# Design review: a minibinder against an Acetobacter MobA-like protein

The surface that the binder covered lay mostly toward the C-terminal end of the target, a MobA-like NTP transferase domain-containing protein from Acetobacter. It was formed by helices and loops that mixed hydrophobic, polar and charged side chains. Every structure and binding effect described here was predicted by computation, not measured.

Target sequence: MVARTGESVTGAGSVVAIVLAAGRSSRSGAQHKLLARDADGQTMLARTLAGLCSSQVSALCVVLPPLARETSAALQAIVQKSCSGKPTEIRISNAADEGLSASLKVGIAWAMKQQASGCLVSLGDMPLVGSVVIDALVSRFRQGDADVVLPEWQGQVGNPVLWKAGCFEALQMLTGDRGGKALLSQPSLVKATVAADPSVLMDFDTPDALLEFAHMRTTGNI

Starting binder: VTEQDVREFRARDAALVAEARRLGQLIKANPSAELEKARKRVMRRFMQGRQDFEAKVERDRRAAQ

This is the structural model for those sequences.
């Protein structure tokens, strides 16, 4: 047991990550979409966490919805196994009434308690985003001249998004299902982009997408 | 991997990039959920194809040792 849970993880320029897995995404049938497996048996959540856990972020928080005991235990086991080498916490959020913004508030509150300089906001259903993209976002953030750093592919911005600590209070005031998107329209916000790849635009949030995921091999993400 | 394997990979990769760009332009002109789904499928094939090719290169390199 490492002492990091009872000790501050503060350091100059520290960046933590939150994984929003508590949205209103359908829970079709008996299985949560984050437990969906690829062709090699890796879950959606495990693949999403692999890039984060091998990146330069100093700690993670996975924000889960309140779930049936067996499903909750399965997701928590995946988190523990995927991130054994990096301080990782789990928080529960009731996303049913407030959408994605409720999960974001829980995660940002955690990031504030870590005294982080920045928070990378990731979605739990983006299994193709790897540590190369994540580290590029962190490196750009550390240049110190942006309030938010976003990945971009062919003129479209995607996820994950890295927010400076000065934005955390505003992020906690958001409502609805848009997450931080409403904040991005503020004219005083200094935005920077990082050239990425298509993974930053690819969530697996529909039945067709989950079917495609089931046929994908686990290559390069572990 | 052979030189032919590389040429075939590059051809398929370029075709997927071109298709993704065309769909992106169509979406900008006329946003549509059907076009968004089509673009996401192309992007998934693109990323999976690159990951598969990189894994094959590594497997073949190790098998030759």
């Amino acid at each position: 047991m490492v002492a990091r849970t009872g000790e501050s993880v503060t350091g100059a320029g520290s960046v933590v990550a939150i994984v929003l897995a508590a949205g209103r995404s359908s829970r079709s049938g008996a299985q949560h979409k984050l437990l969906a497996r690829d062709a090699d048996g890796q879950t959606m959540l495990a693949r999403t966490l692999a890039g984060l856990c091998s990146s330069q972020v100093s700690a993670l928080c996975v924000v889960l919805p309140p779930l049936a005991r067996e499903t909750s235990a399965a997701l928590q086991a995946i988190v523990q196994k995927s991130c054994s080498g990096k301080p990782t916490e789990i928080r529960i959020s009731n996303a049913a009434d407030e959408g994605l913004s409720a999960s974001l508030k829980v995660g940002i509150a955690w990031a504030m308690k870590q005294q982080a300089s920045g928070c990378l906001v990731s979605l739990g259903d983006m299994p193709l985003v790897g540590s190369v993209v994540i580290d590029a976002l962190v490196s750009r953030f550390r240049q110190g001249d942006a309030d938010v750093v976003l990945p971009e592919w062919q003129g479209q911005v995607g996820n994950p998004v890295l927010w400076k600590a000065g934005c955390f209070e505003a992020l906690q005031m958001l409502t609805g299902d848009r997450g931080g998107k409403a904040l991005l329209s503020q004219p005083s916000l200094v935005k920077a982009t990082v050239a990425a790849d298509p993974s930053v635009l690819m969530d697996f949030d529909t039945p067709d997408a989950l079917l495609e995921f089931a046929h994908m091999r686990t290559t390069g993400n572990i | 991997v052979t030189e032919q394997d590389v040429r075939e990979f590059r051809a398929r990769d370029a075709a997927l990039v071109a298709e993704a760009r065309r769909l992106g332009q169509l979406i900008k002109a006329n946003p549509s959920a059907e076009l968004e789904k089509a673009r996401k499928r192309v992007m998934r094939r693109f990323m999976q194809g690159r990951q598969d090719f990189e894994a094959k290169v590594e497997r073949d390199r190790r098998a030759a040792q």

Each trial made one swap in the reference, the best design up to that point, and was compared with it.

## Trial 1: Ala55→Tyr

Binder Ala55 sat in helix 2, with no contacts to assign because the starting design could not be placed reliably on the target. The tyrosine variant ranked better and became the reference. Its ring only grazed target Thr219 and Ile222, too lightly to explain the gain.

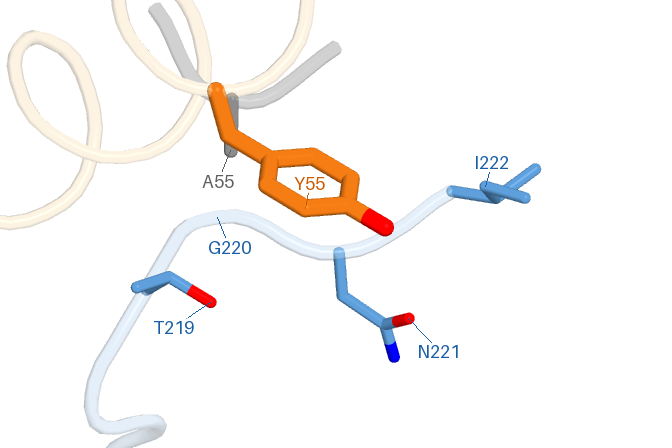
Ala55→Tyr, with the old side chain in gray, the new one in orange, and target Thr219, Gly220, Asn221 and Ile222 in blue. Here and below, any dashes link polar atoms that lie close in one sampled model; the text follows the consensus of the predictions, so the two can differ.

## Trial 2: Asp52→Tyr

Binder Asp52, a turn earlier in helix 2, had no consistent partner on the target. With tyrosine there, the design ranked far worse, so aspartate stayed. The variant had no dependable binding arrangement, which left open whether the lost charge or the added bulk was responsible.

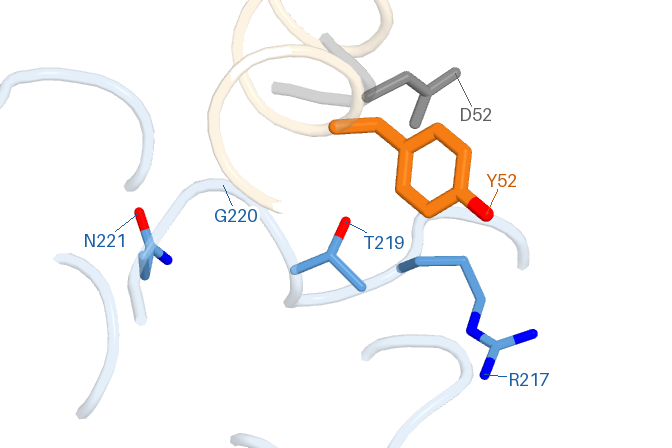
Asp52→Tyr, shown with target Arg217, Thr219, Gly220 and Asn221.

## Trial 3: Phe46→Ile

In helix 2, binder Phe46 rested against target Pro198. The swap to isoleucine was expected to help greatly and was carried forward. Ile46 kept the Pro198 contact and also reached target Trp153. Elsewhere, binder Val17 settled against Trp153, and binder Lys37 formed a salt bridge with target Asp208. The smaller, branched side chain probably fitted this hydrophobic patch better than a flat ring, letting both helices seat more closely.

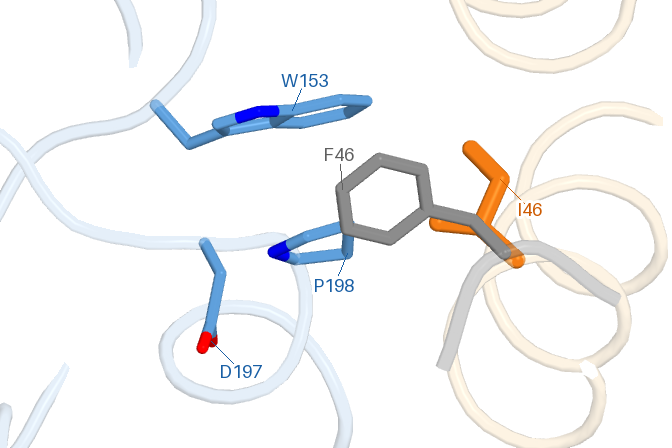
Phe46→Ile, shown with target Trp153, Asp197 and Pro198.

## Trial 4: Arg21→Ala

Binder Arg21, in helix 1, lay against target Gln154 and made a backbone hydrogen bond to it. Alanine ranked about the same and was not adopted. The hydrogen bond survived while the packing disappeared, and binder Arg41 gained a salt bridge with target Glu212. The long side chain at position 21 seemed dispensable, as might be expected when a bond runs through the backbone.

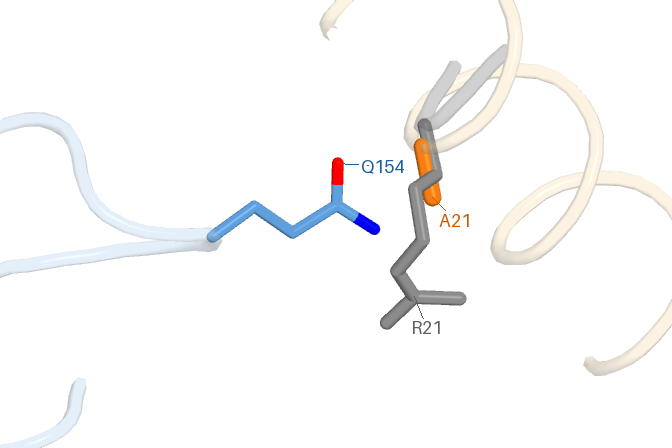
Arg21→Ala, shown with target Gln154.

## Trial 5: Arg21→Tyr

The same binder arginine, with its packing and backbone hydrogen bond to target Gln154, was next swapped for tyrosine. This variant was expected to be a far weaker binder, and the reference stood. It could not be positioned with confidence, so there were no contacts to explain the drop.

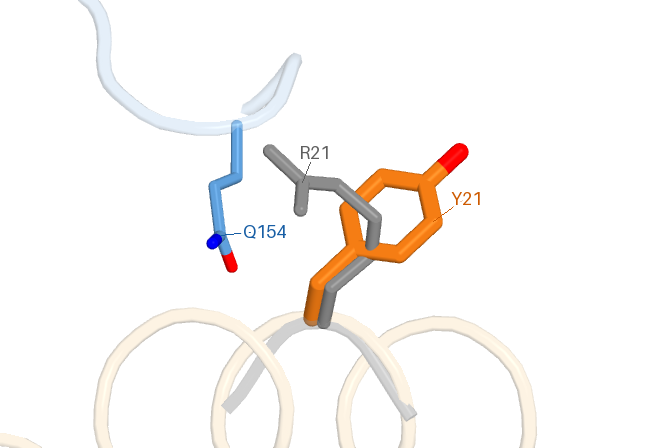
Arg21→Tyr, with the variant laid onto the earlier design's pose and target Gln154 drawn.

## Trial 6: Lys40→Phe

Binder Lys40, in helix 2, formed a salt bridge with target Asp203. Phenylalanine in its place ranked better and entered the reference. The ring nestled among target Met202, Phe204, Ala209 and Glu212. Binder Arg41 also gained packing against Glu212, while binder Gln48 met target Arg217 and hydrogen-bonded to its backbone. Covering this largely nonpolar patch was probably worth more than the salt bridge, since surface ion pairs must compete with water.

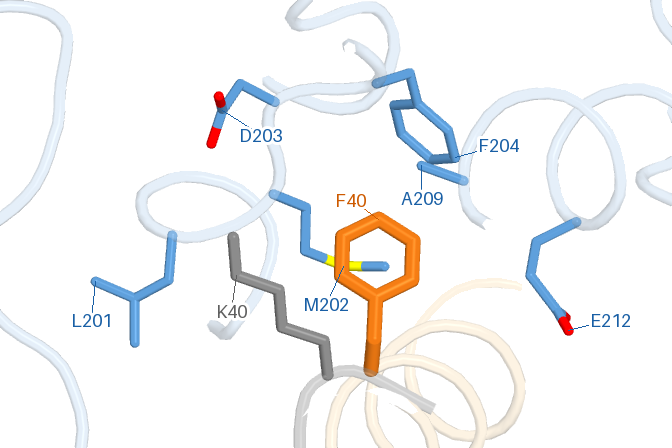
Lys40→Phe, shown with target Leu201, Met202, Asp203, Phe204, Ala209 and Glu212.

## Trial 7: Arg41→Asp

The next residue in helix 2, binder Arg41, leaned on target Glu212 and formed a salt bridge with it. Reversing the charge was expected to make little difference, and arginine was retained. Asp41 put a negative charge near the negative Glu212. The lack of a clear penalty suggested that this pairing contributed little, perhaps because water screened it.

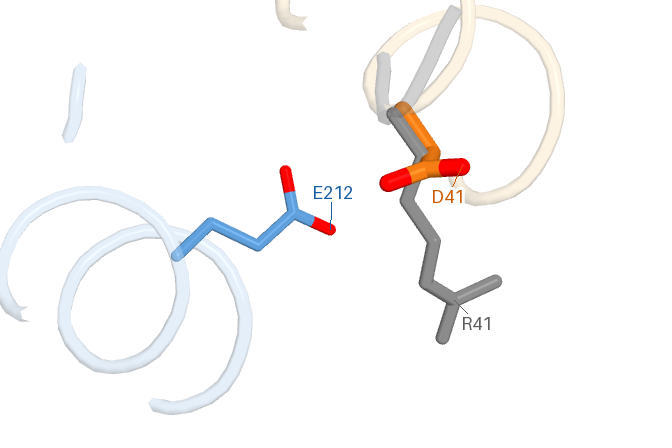
Arg41→Asp, shown with target Glu212.

## Trial 8: Arg44→Pro

Binder Arg44, a turn further along, touched target Met216 and Glu212 and formed a salt bridge with the latter. Proline was expected to hurt and was set aside. Pro44 contacted target Met202 and Met216, but the salt bridge was gone. Packing was also lost between binder Arg41 and Glu212 and between binder Gln48 and Met216, although binder Tyr55 gained contact with target Ile222. Proline lacks the backbone hydrogen that a helix uses for bonding, so distortion may have added to the cost of removing arginine.

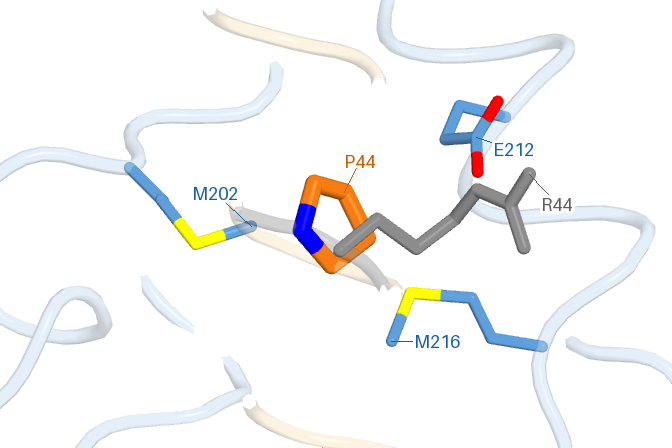
Arg44→Pro, shown with target Met202, Glu212 and Met216.

## Trial 9: Phe40→Ala

Binder Phe40 covered target Met202, Phe204, Ala209 and Glu212. Cut back to alanine, the design ranked worse, and the ring was kept. Ala40 made no lasting contact with the target. Binder Lys37 and Arg41 lost their packing against target Asp208 and Glu212, respectively, and binder Gln48 lost its hydrogen bond to target Arg217. The ring likely both filled its own patch and steadied the surrounding helix on the target.

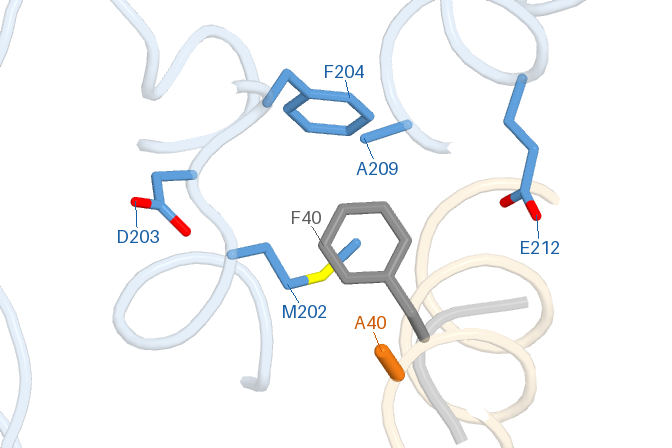
Phe40→Ala, shown with target Met202, Asp203, Phe204, Ala209 and Glu212.

## Trial 10: Ala20→Ile

In helix 1, binder Ala20 sat against target Trp153. The isoleucine variant was expected to be a weaker binder and was not carried forward. Ile20 still touched Trp153, but binder Val17 no longer did, and the backbone hydrogen bonds from binder Val17 and Arg21 to target Gln154 disappeared. The extra bulk probably propped helix 1 away from this loop.

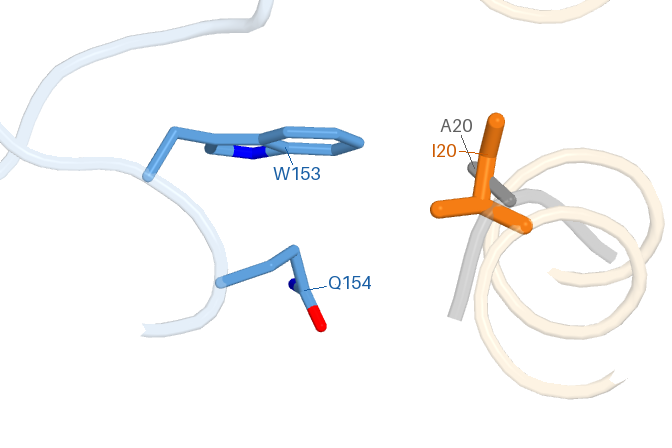
Ala20→Ile, shown with target Trp153 and Gln154.

## Trial 11: Tyr55→Ala

Binder Tyr55 by now lay against target Thr219. Restoring the starting alanine left the ranking about level, and tyrosine remained in the reference. Ala55 only brushed target Thr219 and Gly220. The earlier advantage of tyrosine seemed to depend on context, perhaps fading once binder Ile46 and Phe40 anchored the helix.

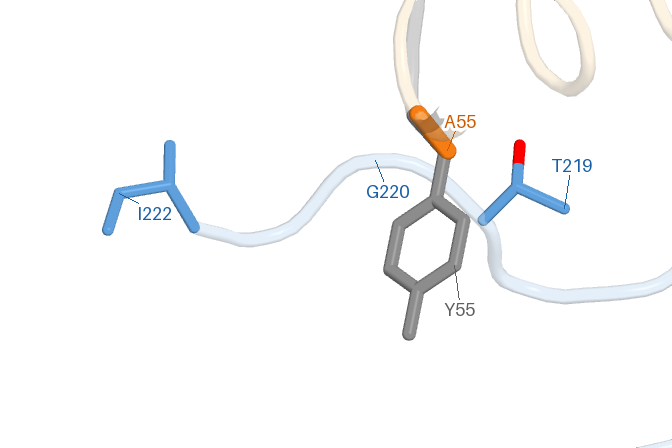
Tyr55→Ala, shown with target Thr219, Gly220 and Ile222.

## Trial 12: Arg21→Phe

Binder Arg21 still met target Gln154 through packing and a backbone hydrogen bond. Phenylalanine was expected neither to help nor to hurt appreciably, so the reference was unchanged. Phe21 preserved both interactions. Aromatic bulk alone therefore seemed a poor explanation for the tyrosine result, but the hydroxyl could not be singled out either, because that trial had used an earlier reference.

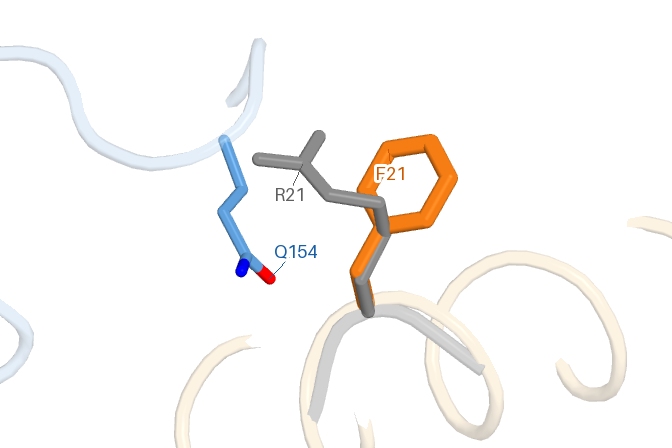
Arg21→Phe, shown with target Gln154.

## Trial 13: Gln51→Ser

From helix 2, binder Gln51 hydrogen-bonded to target Arg47 and rested on target Thr219. The serine variant ranked on a par with the reference and was not kept. Ser51 lost the hydrogen bond and merely skimmed Thr219. The glutamine's contacts apparently added little, possibly because water could satisfy the same polar groups.

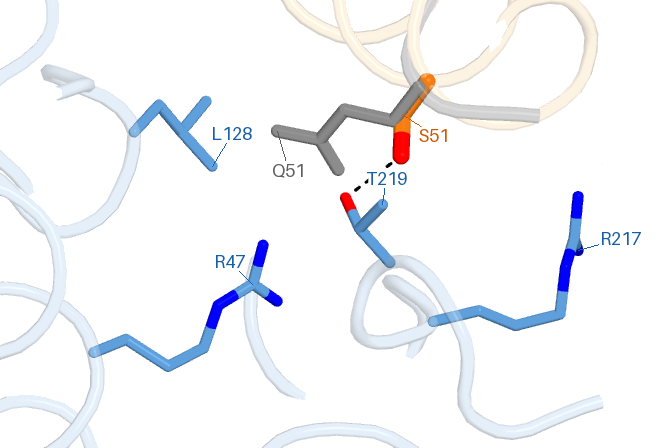
Gln51→Ser, shown with target Arg47, Leu128, Arg217 and Thr219.

## Trial 14: Gly24→Tyr

Binder Gly24, in helix 1, had no persistent contact with the target. Tyrosine was expected to give a binder of similar strength, and glycine stayed. The new ring reached target Gln156. There seemed to be room for it, but lying against a polar loop residue probably buried little hydrophobic surface.

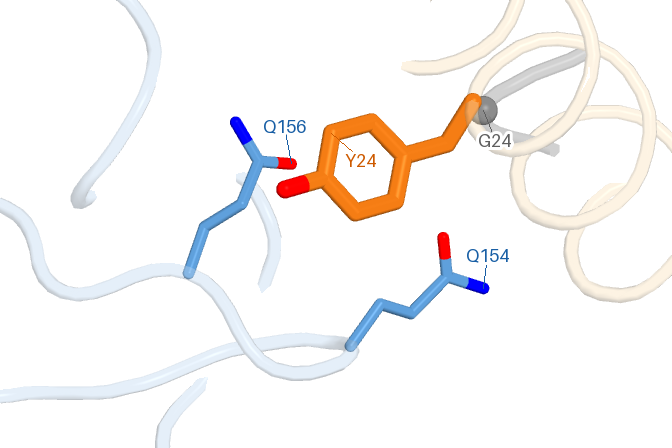
Gly24→Tyr, shown with target Gln154 and Gln156.

## Trial 15: Tyr55→Leu

Binder Tyr55, in contact with target Thr219, was swapped for leucine. The two designs ranked about equally, and the reference kept tyrosine. Leu55 maintained the Thr219 contact. Together with the alanine result, this suggested that the position did not need a ring in this background.

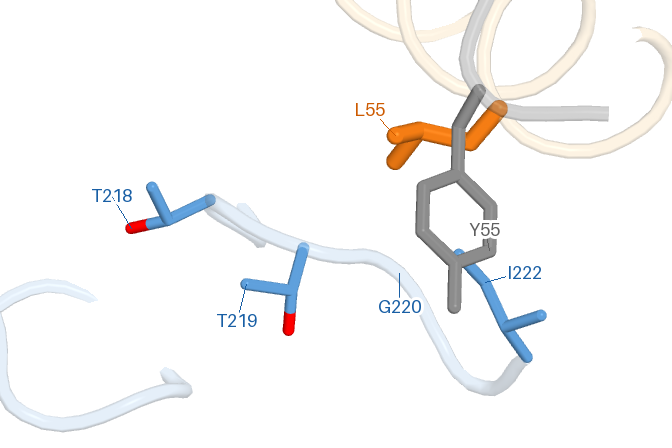
Tyr55→Leu, shown with target Thr218, Thr219, Gly220 and Ile222.

## Lys40→Phe, Phe46→Ile and Ala55→Tyr together

The best design overall was the reference set in trial 6. It carried these three swaps, ranked far better than the start, and had a confidently predicted interface.

Final binder: VTEQDVREFRARDAALVAEARRLGQLIKANPSAELEKARFRVMRRIMQGRQDFEYKVERDRRAAQ

Helix 2 supplied most of the interface, including several residues that were never varied. Binder Met43 lay against target Trp153, Pro198, Leu201 and Met202, and binder Met47 against target Leu128, Asp197, Pro198 and Ser199. Binder Arg39 hydrogen-bonded to target Gln154 and Gln156. Binder Asp52, unpaired when it was tested, now formed a salt bridge with target Arg217.

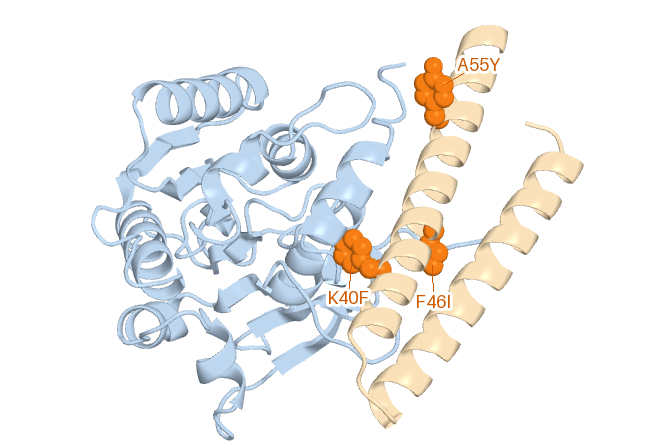
The whole final complex, with the target in pale blue, the binder in pale orange, and the side chains that differ from the start as orange spheres.

## What this target wants from a binder

The predictions favored a hydrophobic face on binder helix 2, with isoleucine rather than phenylalanine at 46 against target Trp153 and Pro198, and phenylalanine rather than lysine or alanine at 40 over target Met202 and Phe204. Binder Met43 and Met47 completed that face, though their importance was inferred from contacts alone. On helix 1, the predictions favored a small residue at 20, where alanine allowed the neighboring backbone hydrogen bonds to target Gln154.

Binder positions 24, 41, 51 and 55 tolerated the swaps tried once Phe40 and Ile46 were in place, and position 21 accepted alanine or phenylalanine. The swaps to avoid, on these predictions, were tyrosine at 21 or 52, each a large setback in the earlier design where it was tried, along with proline at 44, isoleucine at 20 and alanine at 40.